The binder covers a patch of bacterial 2-aminomuconate deaminase formed by the enzyme's N-terminal strand, the loop that follows it, and neighbouring helices and loops. The binder is a 120-residue nanobody, and each chain is numbered sequentially, without an antibody numbering scheme.

Target sequence: MKEYRNPSNVYPPTSYTHQIEITGSERLLVLSGQVGRKEDGSVPEDPIEQLDVALENLLRNLQAANMDAQDIVKLTFYHVGEIDTTRRRELIASRLGGHKPCSTLLFITALANPTLKVEIDAWASSSS

Starting nanobody: EVQLAESGGGLVEPGGSLRLSCAASGRIIGILRMGWGRQAPGKQRELVATINSDGSTRYVDSVKGRFTISRDNAKNTVYLQMNSLKPEDTAVYYCNAFYKVGGDTYRYSWGQGTQVTVSS

Co-folded model of the target and the binder:
Amino acid sequence: MKEYRNPSNVYPPTSYTHQIEITGSERLLVLSGQVGRKEDGSVPEDPIEQLDVALENLLRNLQAANMDAQDIVKLTFYHVGEIDTTRRRELIASRLGGHKPCSTLLFITALANPTLKVEIDAWASSSS
Amino acid sequence: EVQLAESGGGLVEPGGSLRLSCAASGRIIGILRMGWGRQAPGKQRELVATINSDGSTRYVDSVKGRFTISRDNAKNTVYLQMNSLKPEDTAVYYCNAFYKVGGDTYRYSWGQGTQVTVSS
Repeated sequence: MKEYRNPSNVYPPTSYTHQIEITGSERLLVLSGQVGRKEDGSVPEDPIEQLDVALENLLRNLQAANMDAQDIVKLTFYHVGEIDTTRRRELIASRLGGHKPCSTLLFITALANPTLKVEIDAWASSSS
Repeated sequence: EVQLAESGGGLVEPGGSLRLSCAASGRIIGILRMGWGRQAPGKQRELVATINSDGSTRYVDSVKGRFTISRDNAKNTVYLQMNSLKPEDTAVYYCNAFYKVGGDTYRYSWGQGTQVTVSS
């Protein structure tokens, strides 16, 4: 069972949840960082398109474990360079169906390959 | 706890319409978001539409322009008006709620589902 909590004495979150408590027997899924690389190995130039590809790769990993976006408990976003924050927020909300897991957002100097502008870490949990 | 009861499913011809309803009952302190998901045989459940307490909505692209979600906050009820139905819309439709359980704590709940079959 998952309980979502935003303590009243902590600043209110916008597009995430402060904490998710997991109790009882649940499967835990730990994912490697997902980058904006398509199945054919290509990487789009646009950071928003890389974000969309990275989210698709994340959702495909969840599907392989019989999980969906609502099973996500933690996301960590790594961005290199600038990205349109409105388009970013709308894309994430669309891909997650409005689900707001725990989230960390970082803007960093570089990823392992200079063409990469986005990487996403994820943890998921399911009772089934 | 909040219980969700769906109704309005059935058999309809392609191009037809159905209106789904879902009523929330039990201990209701506040419901932040209500919505509809669907699951076709052999497929993963997908969220179709959501509506927040302020009336803002989201839809998956495959139903945009055909489906309309609405909410009656006083009755704790969510509706899905489904127009121009296609065979690809055939699924079990589940009601979903994100609701307050007390203090600063929230949960999701899913209903039992209602079958929608679009077939000639």

At the start, the binder's CDR3 loop runs along the target's strand, pairing backbone to backbone with target Y4 and N6, while framework residues rest against target Q63, Q70 and G97. All structures and mutation effects here are inferred from computation rather than measured.

## Mutant 1: D104R

True or false: the D104R mutant is expected to bind less tightly than the starting design.

Prediction: True, it binds far less tightly.

In CDR3, D104 lies against target N6, P7 and S8, pairing its backbone with N6 and hydrogen-bonding to the backbone of S8. With arginine, the binder cannot be placed reliably. A long, positive side chain may be a poor fit so close to target R5.

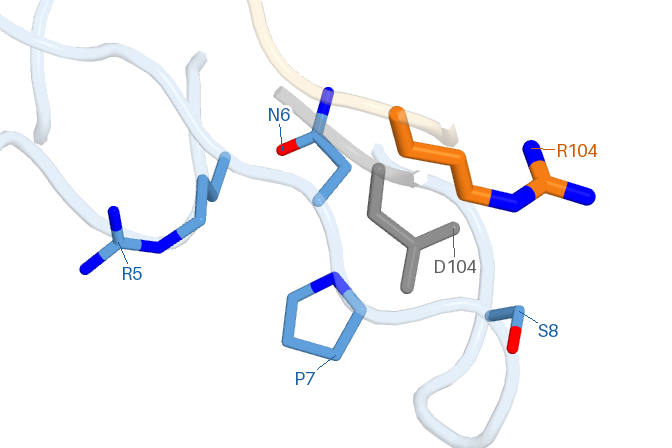
D104R beside target R5, N6, P7 and S8, with the old side chain in gray, the new one in orange and target residues in blue. Here and below, any dashes link polar atoms that lie close in one sampled model; some don't hold up in repeat predictions, and the text doesn't count them.

## Mutant 2: D104S

Does D104S improve modelled recognition of the target?

Prediction: No, recognition worsens.

Serine is small and can form hydrogen bonds, yet no dependable arrangement of the complex emerges. It may have too little bulk to replace aspartate against the target's loop.

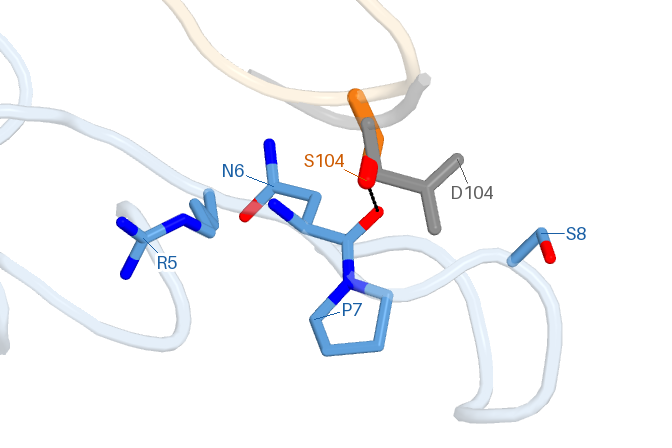
D104S beside target R5, N6, P7 and S8.

## Mutant 3: T105L

If we swap in T105L, is the binder expected to hold the target any differently?

Prediction: Yes, its hold weakens.

The binder's T105, also in CDR3, touches target E3 and hydrogen-bonds to target R5. Leucine leaves the binding geometry uncertain. It is larger and lacks a hydroxyl, which plausibly suits this charged stretch of strand less well.

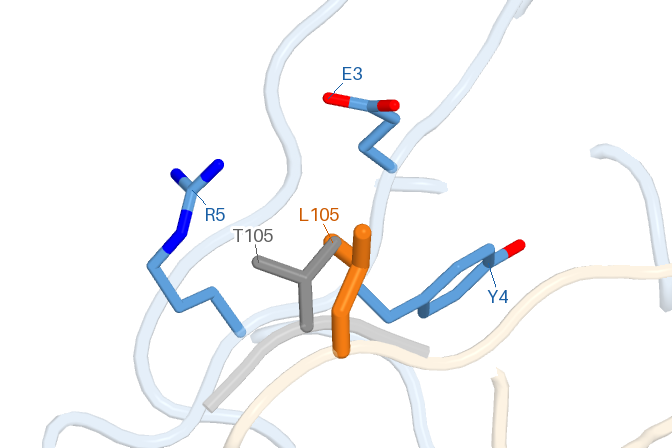
T105L beside target E3, Y4 and R5.

## Mutant 4: D104G

True or false: D104G would boost the binder's computed affinity.

Prediction: False; affinity goes down.

Glycine could in principle keep the backbone pairing with target N6, but the modelled complex is too uncertain to tell. Removing the side chain probably costs packing and loosens CDR3. The starting design remains the running best.

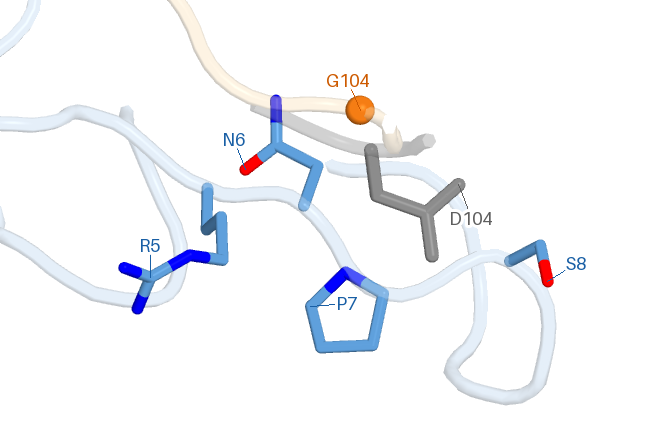
D104G beside target R5, N6, P7 and S8.

## Mutant 5: F98W

Is F98W neutral as far as predicted binding goes?

Prediction: Yes, roughly neutral.

The binder's F98, in CDR3, sits against target Y4. Tryptophan keeps that aromatic contact and also reaches target Q70, although the binder now docks differently. The added contact brings no clear gain, so phenylalanine stays.

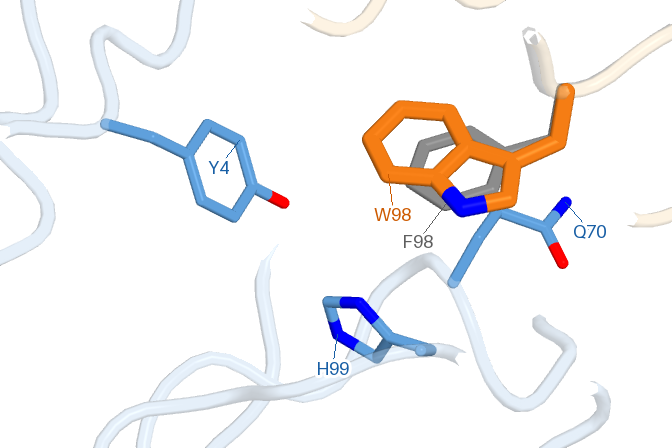
F98W with target Y4, Q70 and H99, the old binder laid onto the new pose.

## Mutant 6: R58Y

Is the R58Y mutant expected to bind less well than the running best?

Prediction: No, it binds better.

In CDR2, R58 only grazes target A93. Tyrosine lies across target A93, S94, G97 and G98, where a helix gives way to a loop. Glycines leave the backbone exposed, which probably makes a good seat for a flat ring.

Nearby, binder R33 and T50 gain hydrogen bonds to the backbones of target G98 and G97, respectively. Binder L47 loses touch with target G97, and binder W110 stops pressing against target Q70. R58Y is carried forward.

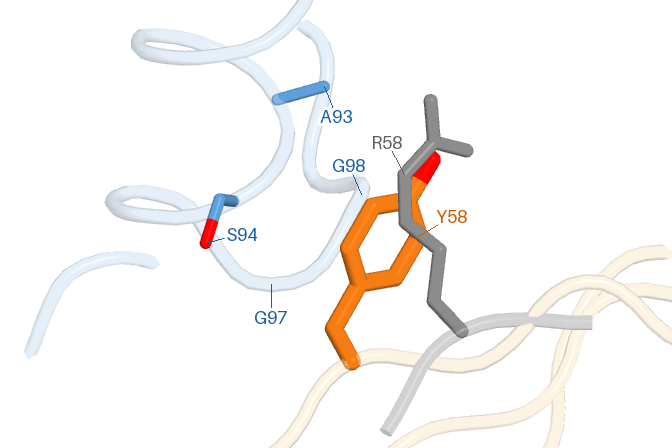
R58Y beside target A93, S94, G97 and G98.

## Mutant 7: Y106V

True or false: the Y106V mutant is modelled as binding less tightly than the running best.

Prediction: True, and by a wide margin.

The binder's Y106, in CDR3, pairs its backbone with that of target Y4. Valine normally suits a strand, yet here it yields no trustworthy placement. The backbone contact alone does not explain this; perhaps the ring helps CDR3 keep its shape.

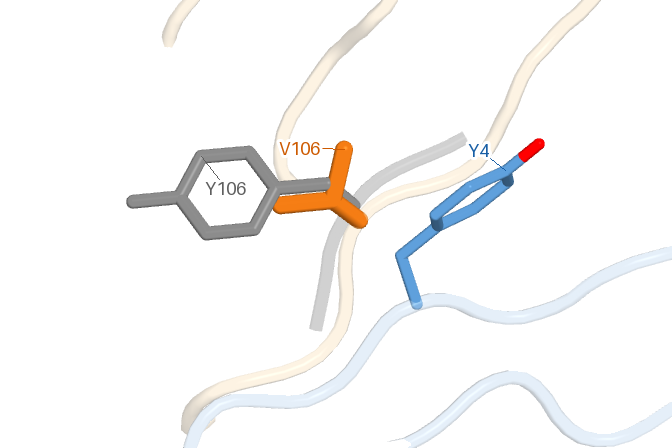
Y106V beside target Y4.

## Mutant 8: Y106F

Does Y106F confer better predicted recognition of the target?

Prediction: No; recognition is essentially unaffected.

Phenylalanine preserves the backbone hydrogen bond to target Y4. Set beside the valine result, this suggests that the ring matters and the hydroxyl is dispensable. The running best keeps tyrosine.

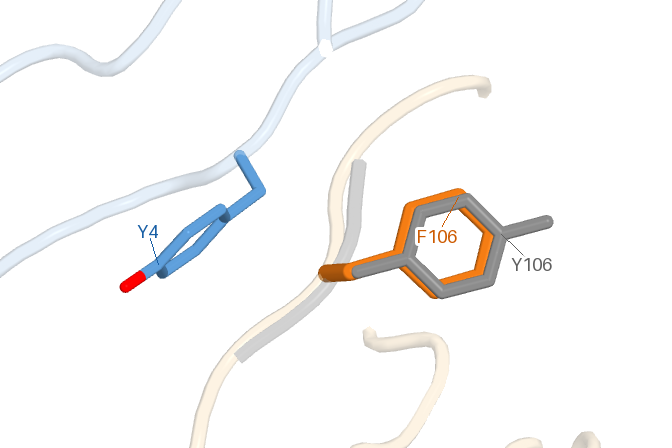
Y106F beside target Y4.

## Mutant 9: T105E

With T105E swapped in, does the binder's modelled hold on the target change?

Prediction: Yes, it loses much of its hold.

In the running best, T105 nestles against target E3 and R5 and hydrogen-bonds to the latter. Glutamate might seem a natural partner for R5, but no convincing complex results. Repulsion from E3, together with the extra length, is a possible cause.

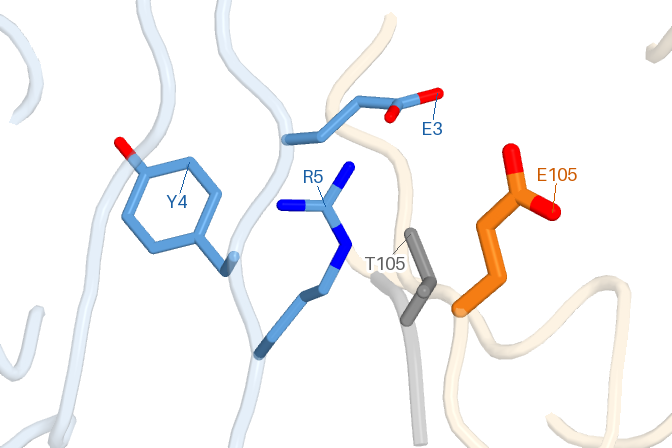
T105E with target E3, Y4 and R5, the mutant laid onto the earlier design's pose.

## Mutant 10: T105Y

True or false: T105Y would raise the expected affinity for the target.

Prediction: False; affinity falls.

Like threonine, tyrosine touches target E3 and R5 and hydrogen-bonds to R5, and binder Y106 even gains packing against target Y4. These contacts do not account for the decline. With leucine and glutamate also faring worse, threonine's compact, branched shape may be what fits.

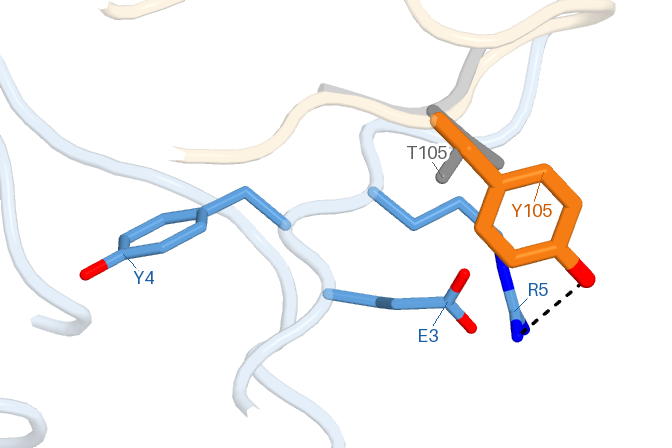
T105Y beside target E3, Y4 and R5.

## Mutant 11: R33Q and F98L

Are R33Q and F98L together neutral for computed binding?

Prediction: No, the pair is detrimental.

In CDR1, glutamine keeps the hydrogen bond that R33 makes to the backbone of target G98, but loses the packing there. In CDR3, leucine still meets target Y4, as phenylalanine does. Contacts also lapse between binder Y58, T105 and Y108 and target S94, R5 and H99, respectively. The smaller side chains may loosen the fit, but neither mutation can be blamed alone, and neither is kept.

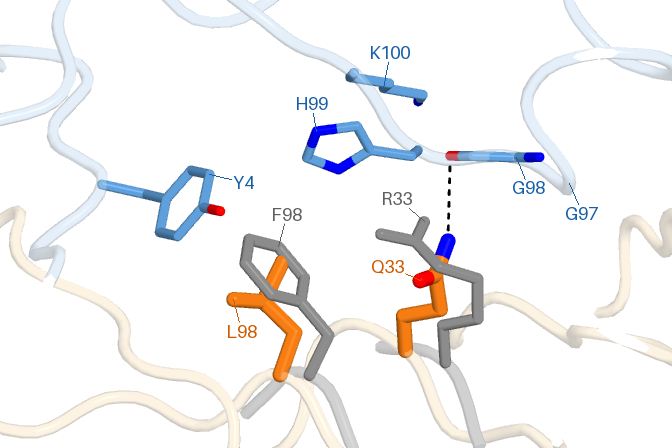
R33Q and F98L with target Y4, G97, G98, H99 and K100.

## Mutant 12: Y108S

Is the Y108S mutant predicted to bind less well than the running best?

Prediction: Yes, far less well.

The binder's Y108, in CDR3, touches target Y4, Q70 and H99 and hydrogen-bonds to H99, linking the strand to the rest of the patch. Serine makes no lasting contact, presumably because it is too short. New packing between binder Y106 and target Y4 does not compensate.

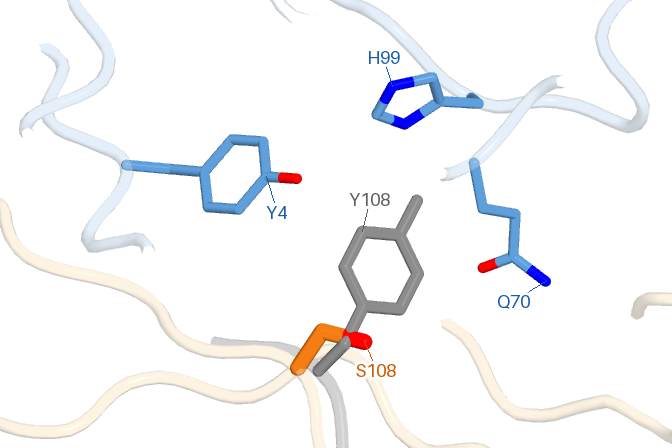
Y108S beside target Y4, Q70 and H99.

## Mutant 13: L32E and D104V

True or false: with L32E and D104V, the binder is expected to bind less tightly than the running best.

Prediction: False; it binds more tightly.

Binder position 32, in CDR1, has no persistent target contact as either leucine or glutamate. At binder position 104, valine gives up aspartate's hydrogen bonds and its contacts with target P7 and S8, resting instead against target R5 and N6.

A short, branched side chain may suit the end of the strand in a way that arginine, serine and glycine do not. However, L32E could act indirectly, so the credit cannot be divided. Both mutations are carried forward.

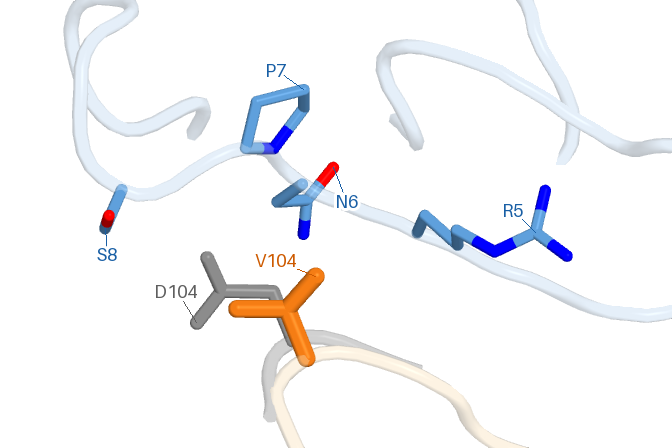
D104V beside target R5, N6, P7 and S8.

## Mutant 14: Y108L

Does Y108L improve computed recognition of the target?

Prediction: No, recognition worsens.

Leucine still reaches target Q70 but loses target Y4 and H99, including the hydrogen bond. Hydrophobic bulk alone seems insufficient where tyrosine offers both a broad ring and a polar tip, and Y108 stays.

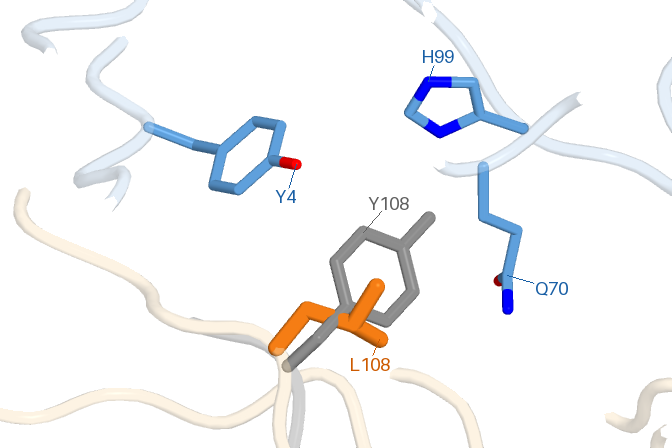
Y108L beside target Y4, Q70 and H99.

## Mutant 15: T57A

If we swap in T57A, is the binder's predicted hold any different?

Prediction: Yes, it holds on better.

Neither threonine nor alanine at this CDR2 position steadily touches the target, so contacts do not explain the gain. A smaller neighbour might help binder Y58 settle, though that is conjecture. T57A is kept.

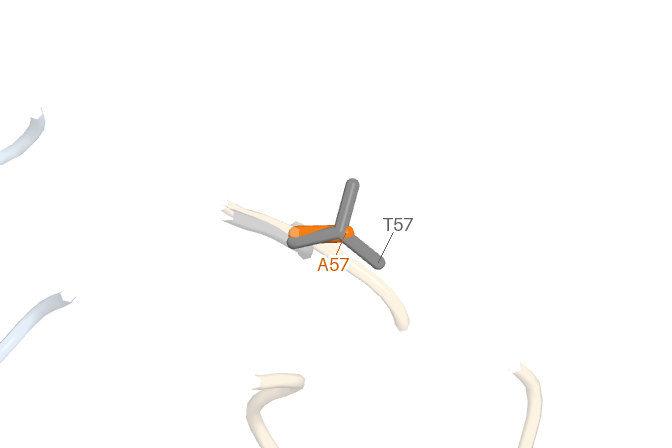
T57A, with no target residue close enough to be drawn.

## What the target wants from a binder

The overall best design carries L32E, T57A, R58Y and D104V. It is predicted to bind far better than the start, and its interface is modelled with confidence.

Final nanobody: EVQLAESGGGLVEPGGSLRLSCAASGRIIGIERMGWGRQAPGKQRELVATINSDGSAYYVDSVKGRFTISRDNAKNTVYLQMNSLKPEDTAVYYCNAFYKVGGVTYRYSWGQGTQVTVSS

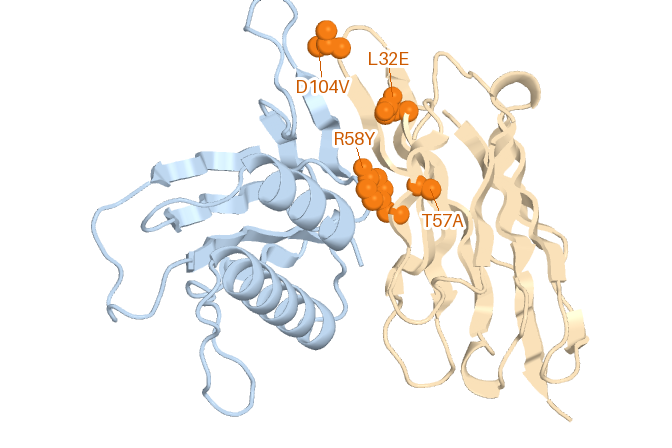
The whole final complex, with the target in pale blue, the binder in pale orange and side chains that differ from the start as orange spheres.

Along the target's N-terminal strand, the predictions favor a CDR3 that pairs by its backbone, with threonine at 105, an aromatic ring at 106 and valine at 104, at least alongside E32. Binder R107 adds a salt bridge to target E3. Binder F98 covers target Y4, with no advantage from tryptophan, and tyrosine at 108 spans target Y4, Q70 and H99.

Over target A93 to G98, they favor tyrosine at binder position 58 with alanine beside it, while binder R33 and T50 hydrogen-bond to the exposed backbone. Binder Q44, R45 and N96 make polar contacts with target Q63 and N66, D68, and Q70, respectively, although no mutant tests their importance.

In the binder, the predictions argue against arginine, serine or glycine at 104, larger or acidic residues at 105, loss of the ring at 106 or 108, and the combination of R33Q with F98L.